Mutating a minibinder against a DUF5615 protein

The target is a DUF5615 domain-containing protein from Halobacteriales: MRIIVDENVSDAVVNAVRAAGHELELVRDAYGTGTDDTEIESRAGEDARAVLTHDDDFLGLDAPHAPVLFMPDDSPSVARVASAINRMEDNGIDLTDGEFFVPDGWA

The starting design is a 73-residue minibinder: HSALVREFLRFNSSLIRDKGKDVKKIRDSLEYMRSRRSEVKSSSDLKAYELLLNLLEDFYEWAKRKEAERLSQ

Co-folded model of the target and the binder:
Amino acid sequence: MRIIVDENVSDAVVNAVRAAGHELELVRDAYGTGTDDTEIESRAGEDARAVLTHDDDFLGLDAPHAPVLFMPDDSPSVARVASAINRMEDNGIDLTDGEFFVPDGWA
Amino acid sequence: HSALVREFLRFNSSLIRDKGKDVKKIRDSLEYMRSRRSEVKSSSDLKAYELLLNLLEDFYEWAKRKEAERLSQ
């Protein structure tokens, strides 16, 4: 999966998702510092990338928009985040204009 | 995927899009998915169903925590 990740996502999550075989790029590197949420979604959609974020400001945007992988910030399990992304891809989940919860709590 | 699994995908996304503010609706949606499990027929659809159910279960727990936080202010 090709993913754009905002600056609030930890390096541990970025490294784990890359190690799982996904292409991640930071907003800062791809689009530039100070890019707002609406522009990030628009550019990611044009680039066929999902947005991985802790920020619920990415939820509720008008279609068309890039897929949003919403990750809670209060109890992250890095392995579970990577596993959820792998399972979405492996099961052929249609991400088009979607919002998806990336779980932290499979106890 | 079948039309049923695509329906589950769409309402899962809709609940997340609404930021989980209606916790009862999330619970009702979980009950709905569970009540229709026997209608999910192919191996591919069943795997997608199990993923979507697990994701919505975790989202429900997150949404309950956020509700408790709002009420404790």

The site centres on the target strand carrying Glu99, Phe100 and Phe101. The binder's first helix lies against this strand and the target loop around Gly60, while its third helix reaches from target Ile93 across Phe101 to Phe70 and Pro72. All structures, and all gains, losses and ties in binding, are computed rather than measured.

Each candidate mutates the parent, the best binder so far.

Candidate 1 is I16V+R17K. Ile16 rests on the target strand, and Arg17 pairs with target Glu99 and hydrogen-bonds to the Gly60 and Leu61 backbone. Would you expect these mutations to destabilise the complex?

Result: No, predicted stability stays about the same, and the parent is kept. Val16 trades target Phe101 for Leu59, while Lys17 loses the backbone bonds but retains the salt bridge. These conservative swaps seem to preserve enough of the original chemistry.

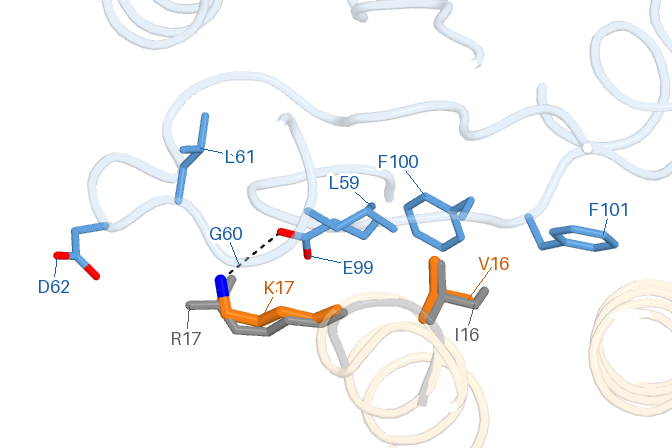
I16V+R17K beside target Leu59, Glu99 and Phe101, with old side chains gray, new ones orange and target residues blue. Throughout, dashed lines are the polar contacts of just the one model drawn; the text goes by what most predictions agree on, which may be fewer bonds.

Candidate 2 is L55E+W62Y. In the third helix, Leu55 touches target Pro103, and Trp62 covers target Phe70, Pro72 and Phe101. Compared with the parent, does binding improve?

Result: Yes, predicted binding improves greatly, and both mutations carry forward. Glu55 packs against target Phe101 and Trp106, hydrogen-bonding to the Phe101 backbone and to Trp106, while Tyr62 keeps the tryptophan's partners. The new bonds plausibly anchor the helix, though neither mutation is tested alone.

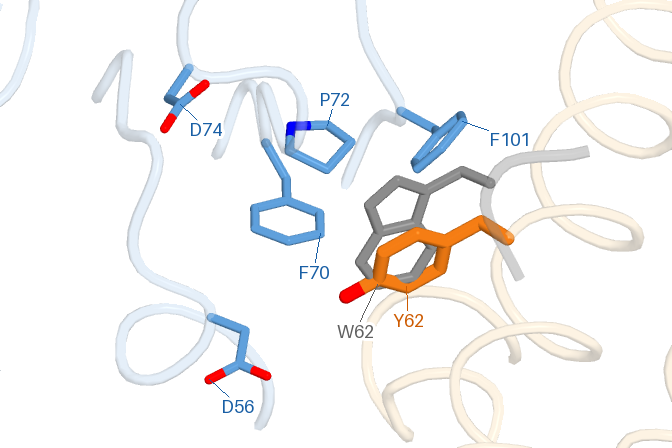
W62Y beside target Phe70, Pro72 and Phe101.

Candidate 3 is K19H+N54Q. Lys19, in a loop, lies against target Asp56 and Leu59, and Asn54 meets target Gly105. What verdict would you give this pair?

Result: Unfavourable; predicted binding falls sharply. His19 keeps both partners and adds a hydrogen bond to the target Asp56 backbone, while Gln54 only grazes target Gly105. Binder Arg17 loses the parent's salt bridge to target Asp62. These modest shifts do not readily explain so large a drop.

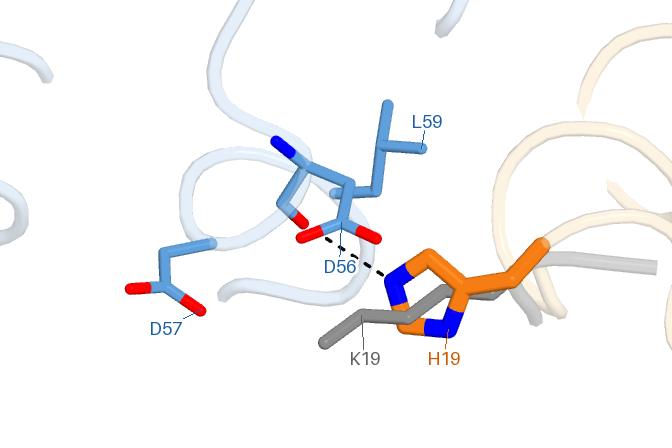
K19H beside target Asp56, Asp57 and Leu59.

Candidate 4 is L52Y+F59W. Leu52 rests on target Trp106, and Phe59 on target Phe101. Is binding enhanced?

Result: No, it is predicted to be much diminished. The binder cannot be placed reliably, so its new contacts are unknown. Two larger side chains may crowd a helix face that already fits closely.

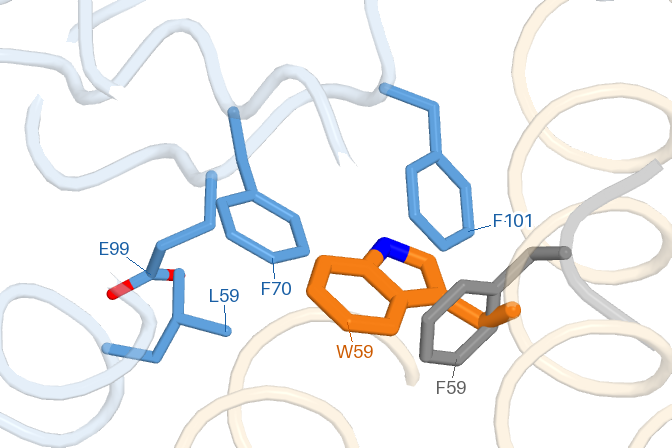
F59W beside target Leu59, Phe70 and Phe101.

Candidate 5 is R17E+E55F. Arg17 forms salt bridges with target Asp62 and Glu99, and Glu55 bonds to target Phe101 and Trp106. Would you expect a less stable complex?

Result: Yes, it is predicted to be far less stable, with no dependable binding arrangement. Glu17 would face like charges and Phe55 cannot reproduce the glutamate's hydrogen bonds, so either could be responsible.

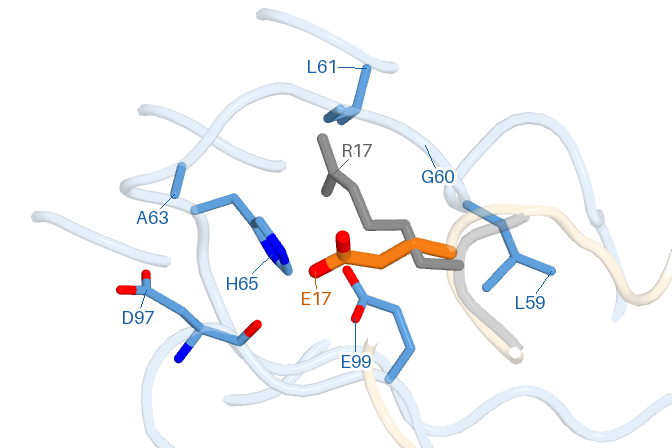
R17E overlaid on the parent's pose, near target Gly60, Leu61 and Glu99.

Candidate 6 is S13L+F59A. Ser13, in the first helix, hydrogen-bonds to the target Glu99 backbone, and Phe59 contacts target Phe101. Does this version bind better than the parent?

Result: No, computed binding declines steeply, and the binder's position is uncertain. Leucine adds bulk and removes a hydroxyl, while alanine removes a ring, so the hold of either helix on the strand may suffer.

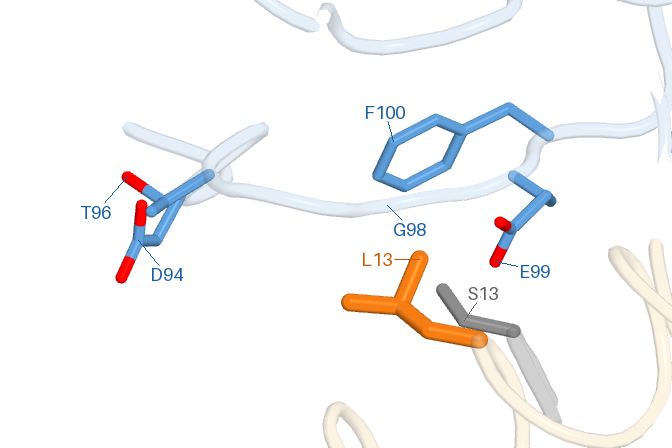
S13L overlaid on the parent's pose, near target Gly98, Glu99 and Phe100.

Candidate 7 is E55L+F59E. Glu55 and Phe59 both lie against target Phe101, the glutamate also bonding to its backbone. What is your verdict on binding?

Result: Unfavourable; predicted binding drops a long way, and no trustworthy complex emerges. Net charge is unchanged, so placement probably matters: the acid leaves its hydrogen-bond partners for a nonpolar setting.

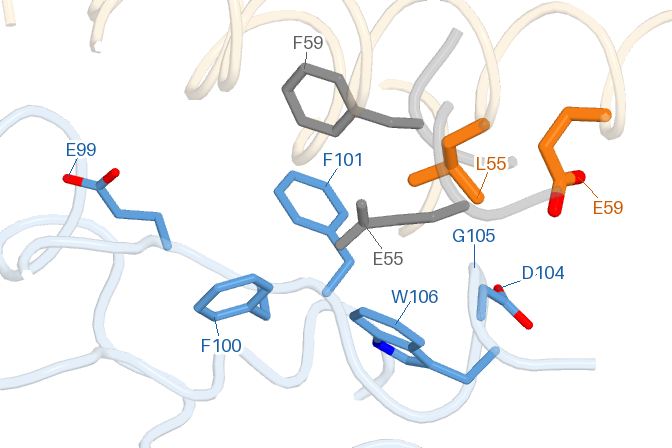
E55L+F59E beside target Phe101 and Trp106.

Candidate 8 is R17Y+Y62E. Arg17 pairs with target Asp62 and Glu99, while Tyr62 covers target Phe70, Pro72 and Phe101. Does this variant enhance binding?

Result: No, modelled binding is greatly diminished, and the interface is unresolved. Tyrosine cannot form the salt bridges, and glutamate is probably costly to bury against a hydrophobic patch.

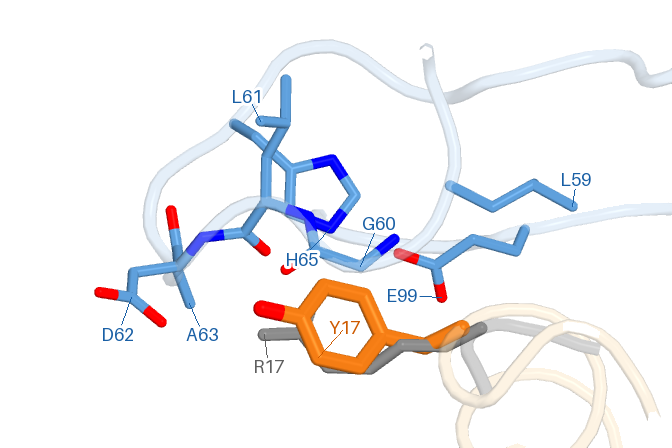
R17Y overlaid on the parent's pose, near target Asp62 and Glu99.

Candidate 9 is I16D+K19Y. Ile16 nestles between target Leu59 and the central strand, and Lys19 touches target Asp56 and Leu59. Would you expect this pair to destabilise the complex?

Result: Yes, severe destabilisation is predicted, without a settled pose. A charge among nonpolar neighbours makes Asp16 a likely culprit, though bulky Tyr19 may contribute.

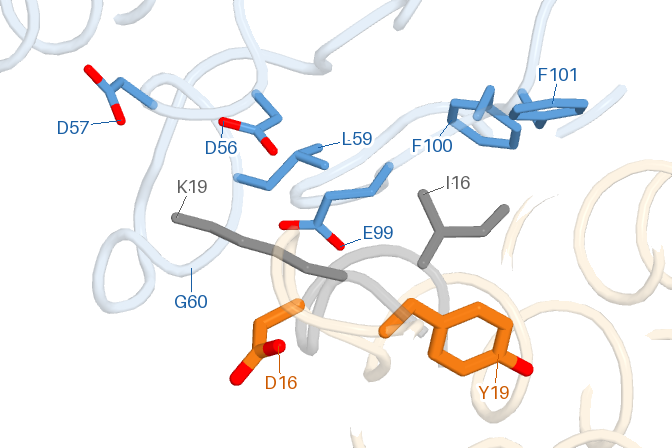
I16D+K19Y overlaid on the parent's pose, near target Asp56, Leu59 and Phe101.

Candidate 10 is L51A+E55M. Leu51 contacts target Asn91 and Trp106, one turn from Glu55 and its bonds to target Phe101 and Trp106. Is binding improved over the parent?

Result: No, predicted binding declines greatly. Ala51 scarcely reaches target Asn91 and Ile93, and Met55 touches target Phe100 and Phe101 without hydrogen bonding. Lost packing and lost polar contacts may both count.

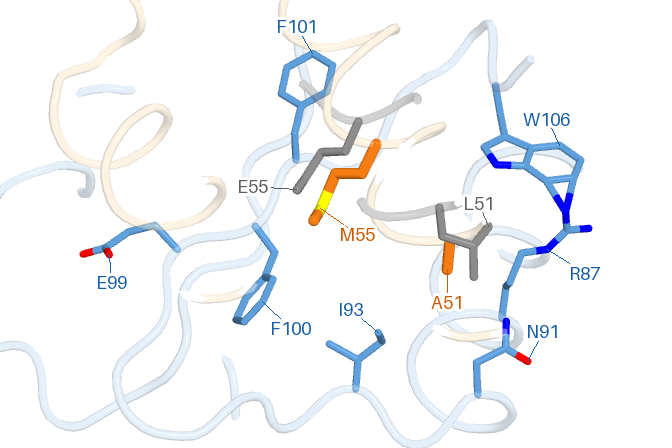
L51A+E55M beside target Asn91, Phe101 and Trp106.

Candidate 11 is L9Q+E55T. Leu9, in the first helix, brushes target Ile93 and Asp94, while Glu55 links target Phe101 and Trp106. How would you judge this pair?

Result: Unfavourable; computed binding goes far down. Gln9 gains a hydrogen bond to the target Asp94 backbone, but Thr55 merely rests on target Phe101. Although polar, threonine is probably too short to stand in for glutamate.

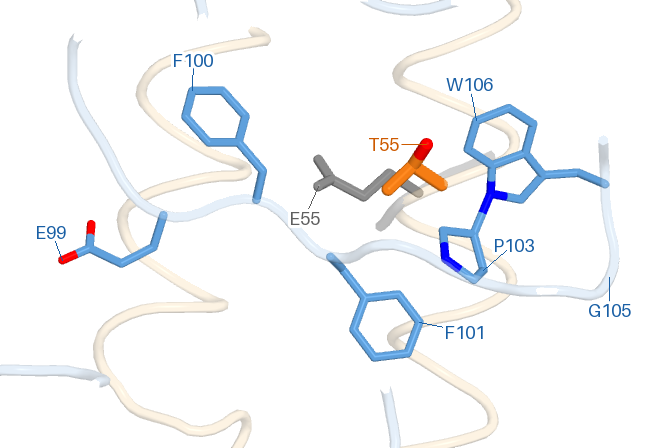
E55T beside target Phe101 and Trp106.

Candidate 12 is L9R+N54F. Leu9 lightly touches target Ile93 and Asp94, and Asn54 sits against target Gly105. Is binding enhanced here?

Result: No, it is predicted to be far weaker. Arg9 bonds to the target Asp97 backbone and meets Phe100, while Phe54 spreads over target Pro103, Gly105 and Trp106. However, binder Asp58 loses its bond to the target Gly105 backbone, and Arg17 its bridge to target Asp62. The larger residues may disturb the surrounding fit.

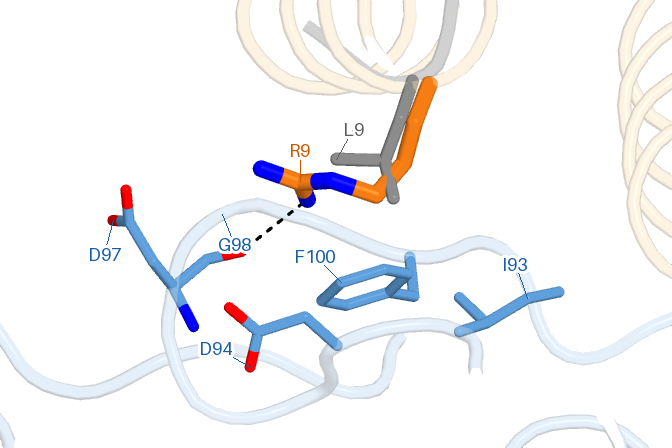
L9R beside target Asp94, Asp97 and Phe100.

Candidate 13 is R10Q+E55L. Arg10 has no lasting target contact, whereas Glu55 bonds to target Phe101 and Trp106. Would you expect the complex to lose stability?

Result: Yes, a large loss is predicted. Gln10 also lacks a steady partner, and Leu55 packs against target Met88, Pro103 and Trp106 without hydrogen bonds. This points to Glu55 as important, although an indirect effect of R10Q remains possible.

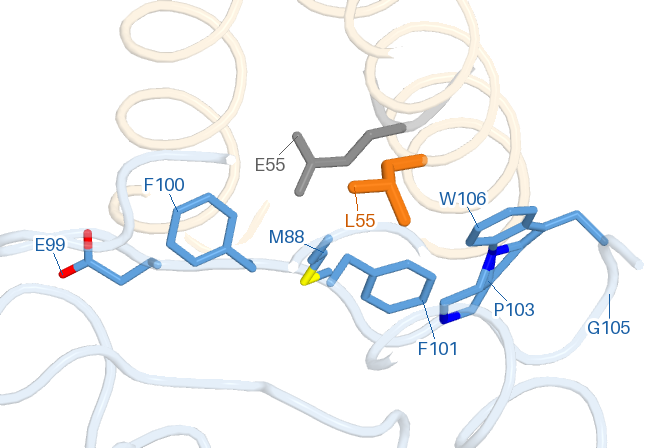
E55L beside target Met88, Pro103 and Trp106.

Candidate 14 is L51I+F59M. Leu51 meets target Asn91 and Trp106, and Phe59 meets target Phe101. Does this version improve on the parent's binding?

Result: No, predicted binding declines sharply. Ile51 touches target Arg87, Asn91 and Ile93 but leaves Trp106, as does the packing of binder Glu55. Met59 still reaches target Phe101. Both swaps stay hydrophobic, which suggests that shape matters too.

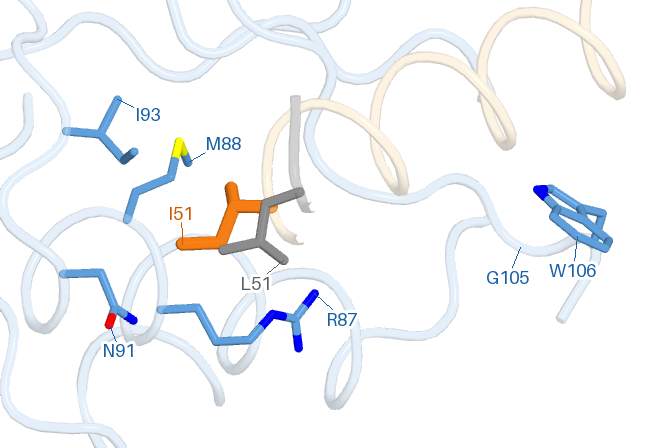
L51I beside target Arg87, Asn91, Ile93 and Trp106.

Candidate 15 is R17K+K66R. Arg17 engages target Gly60, Leu61, Asp62 and Glu99, while Lys66 has no consistent target partner. What verdict would you give these mutations?

Result: Favourable; predicted binding goes up, and this becomes the parent. Lys17 keeps the bond to the target Leu61 backbone and the Glu99 salt bridge, but lets go of Gly60 and Asp62. Arg66 gains a salt bridge to target Asp56. That added pairing may explain the gain, though the two mutations are not separated.

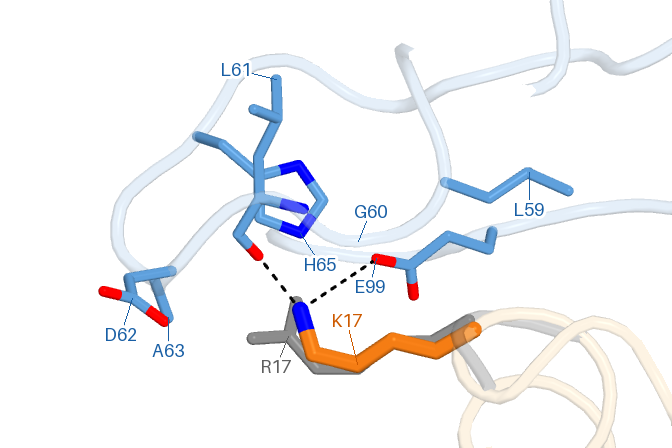
R17K beside target Leu61, Asp62 and Glu99.

Candidate 16 is L9F+E55A. Leu9 now rests on target Asp94 and Phe100, and Glu55 still bonds to target Phe101 and Trp106. Is binding enhanced by this variant?

Result: No, modelled binding is much diminished. Phe9 contacts target Ile93 and Phe100, while Ala55 touches only target Pro103. Binder Leu52 and Asn54 also part from target Trp106 and Gly105, suggesting that this stretch loosens without the glutamate.

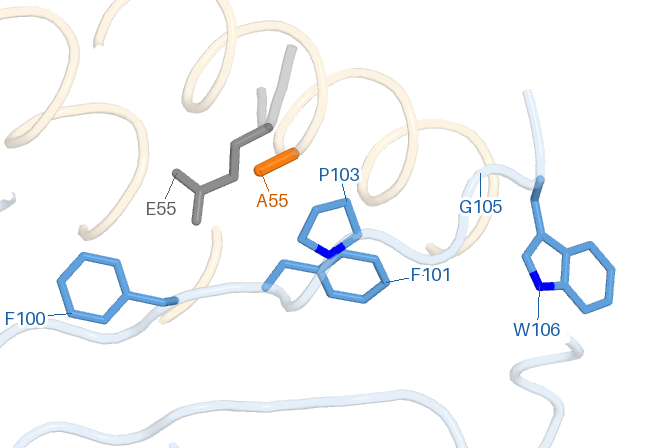
E55A beside target Phe101, Pro103 and Trp106.

The best design is candidate 15, which carries R17K+L55E+W62Y+K66R and is predicted to bind far better than the start, with a confidently modelled interface: HSALVREFLRFNSSLIKDKGKDVKKIRDSLEYMRSRRSEVKSSSDLKAYELLLNELEDFYEYAKRREAERLSQ

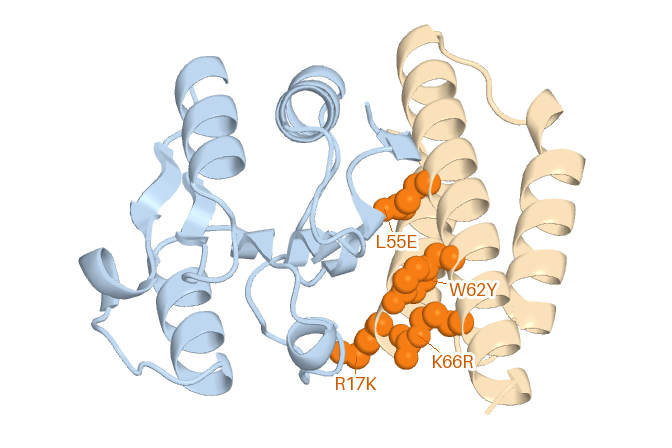
The final complex, with the target pale blue, the binder pale orange and side chains that differ from the start as orange spheres.

The predictions favour a binder that holds the target's central strand with two helices. At binder position 55 they favour glutamate, hydrogen-bonded to the target Phe101 backbone and Trp106. Every candidate replacing it fares far worse, though each carries a second mutation. Around it they favour well-fitted hydrophobic side chains: Leu51 and Leu52 on target Trp106, Phe59 on target Phe101, and Tyr62 over target Phe70 and Pro72.

In the first helix, the preferred pattern is a small hydrogen-bonding serine at 13, a branched hydrophobic residue at 16 and a positive charge at 17 facing target Glu99. Arginine at binder position 66 adds a charge pair with target Asp56.

The predictions argue against acids facing acidic or nonpolar patches, and against enlarging, trimming or reshaping the residues that pack around target Phe101 and Trp106. Extra contacts at binder positions 9, 19 and 54 are no guarantee of better predicted binding.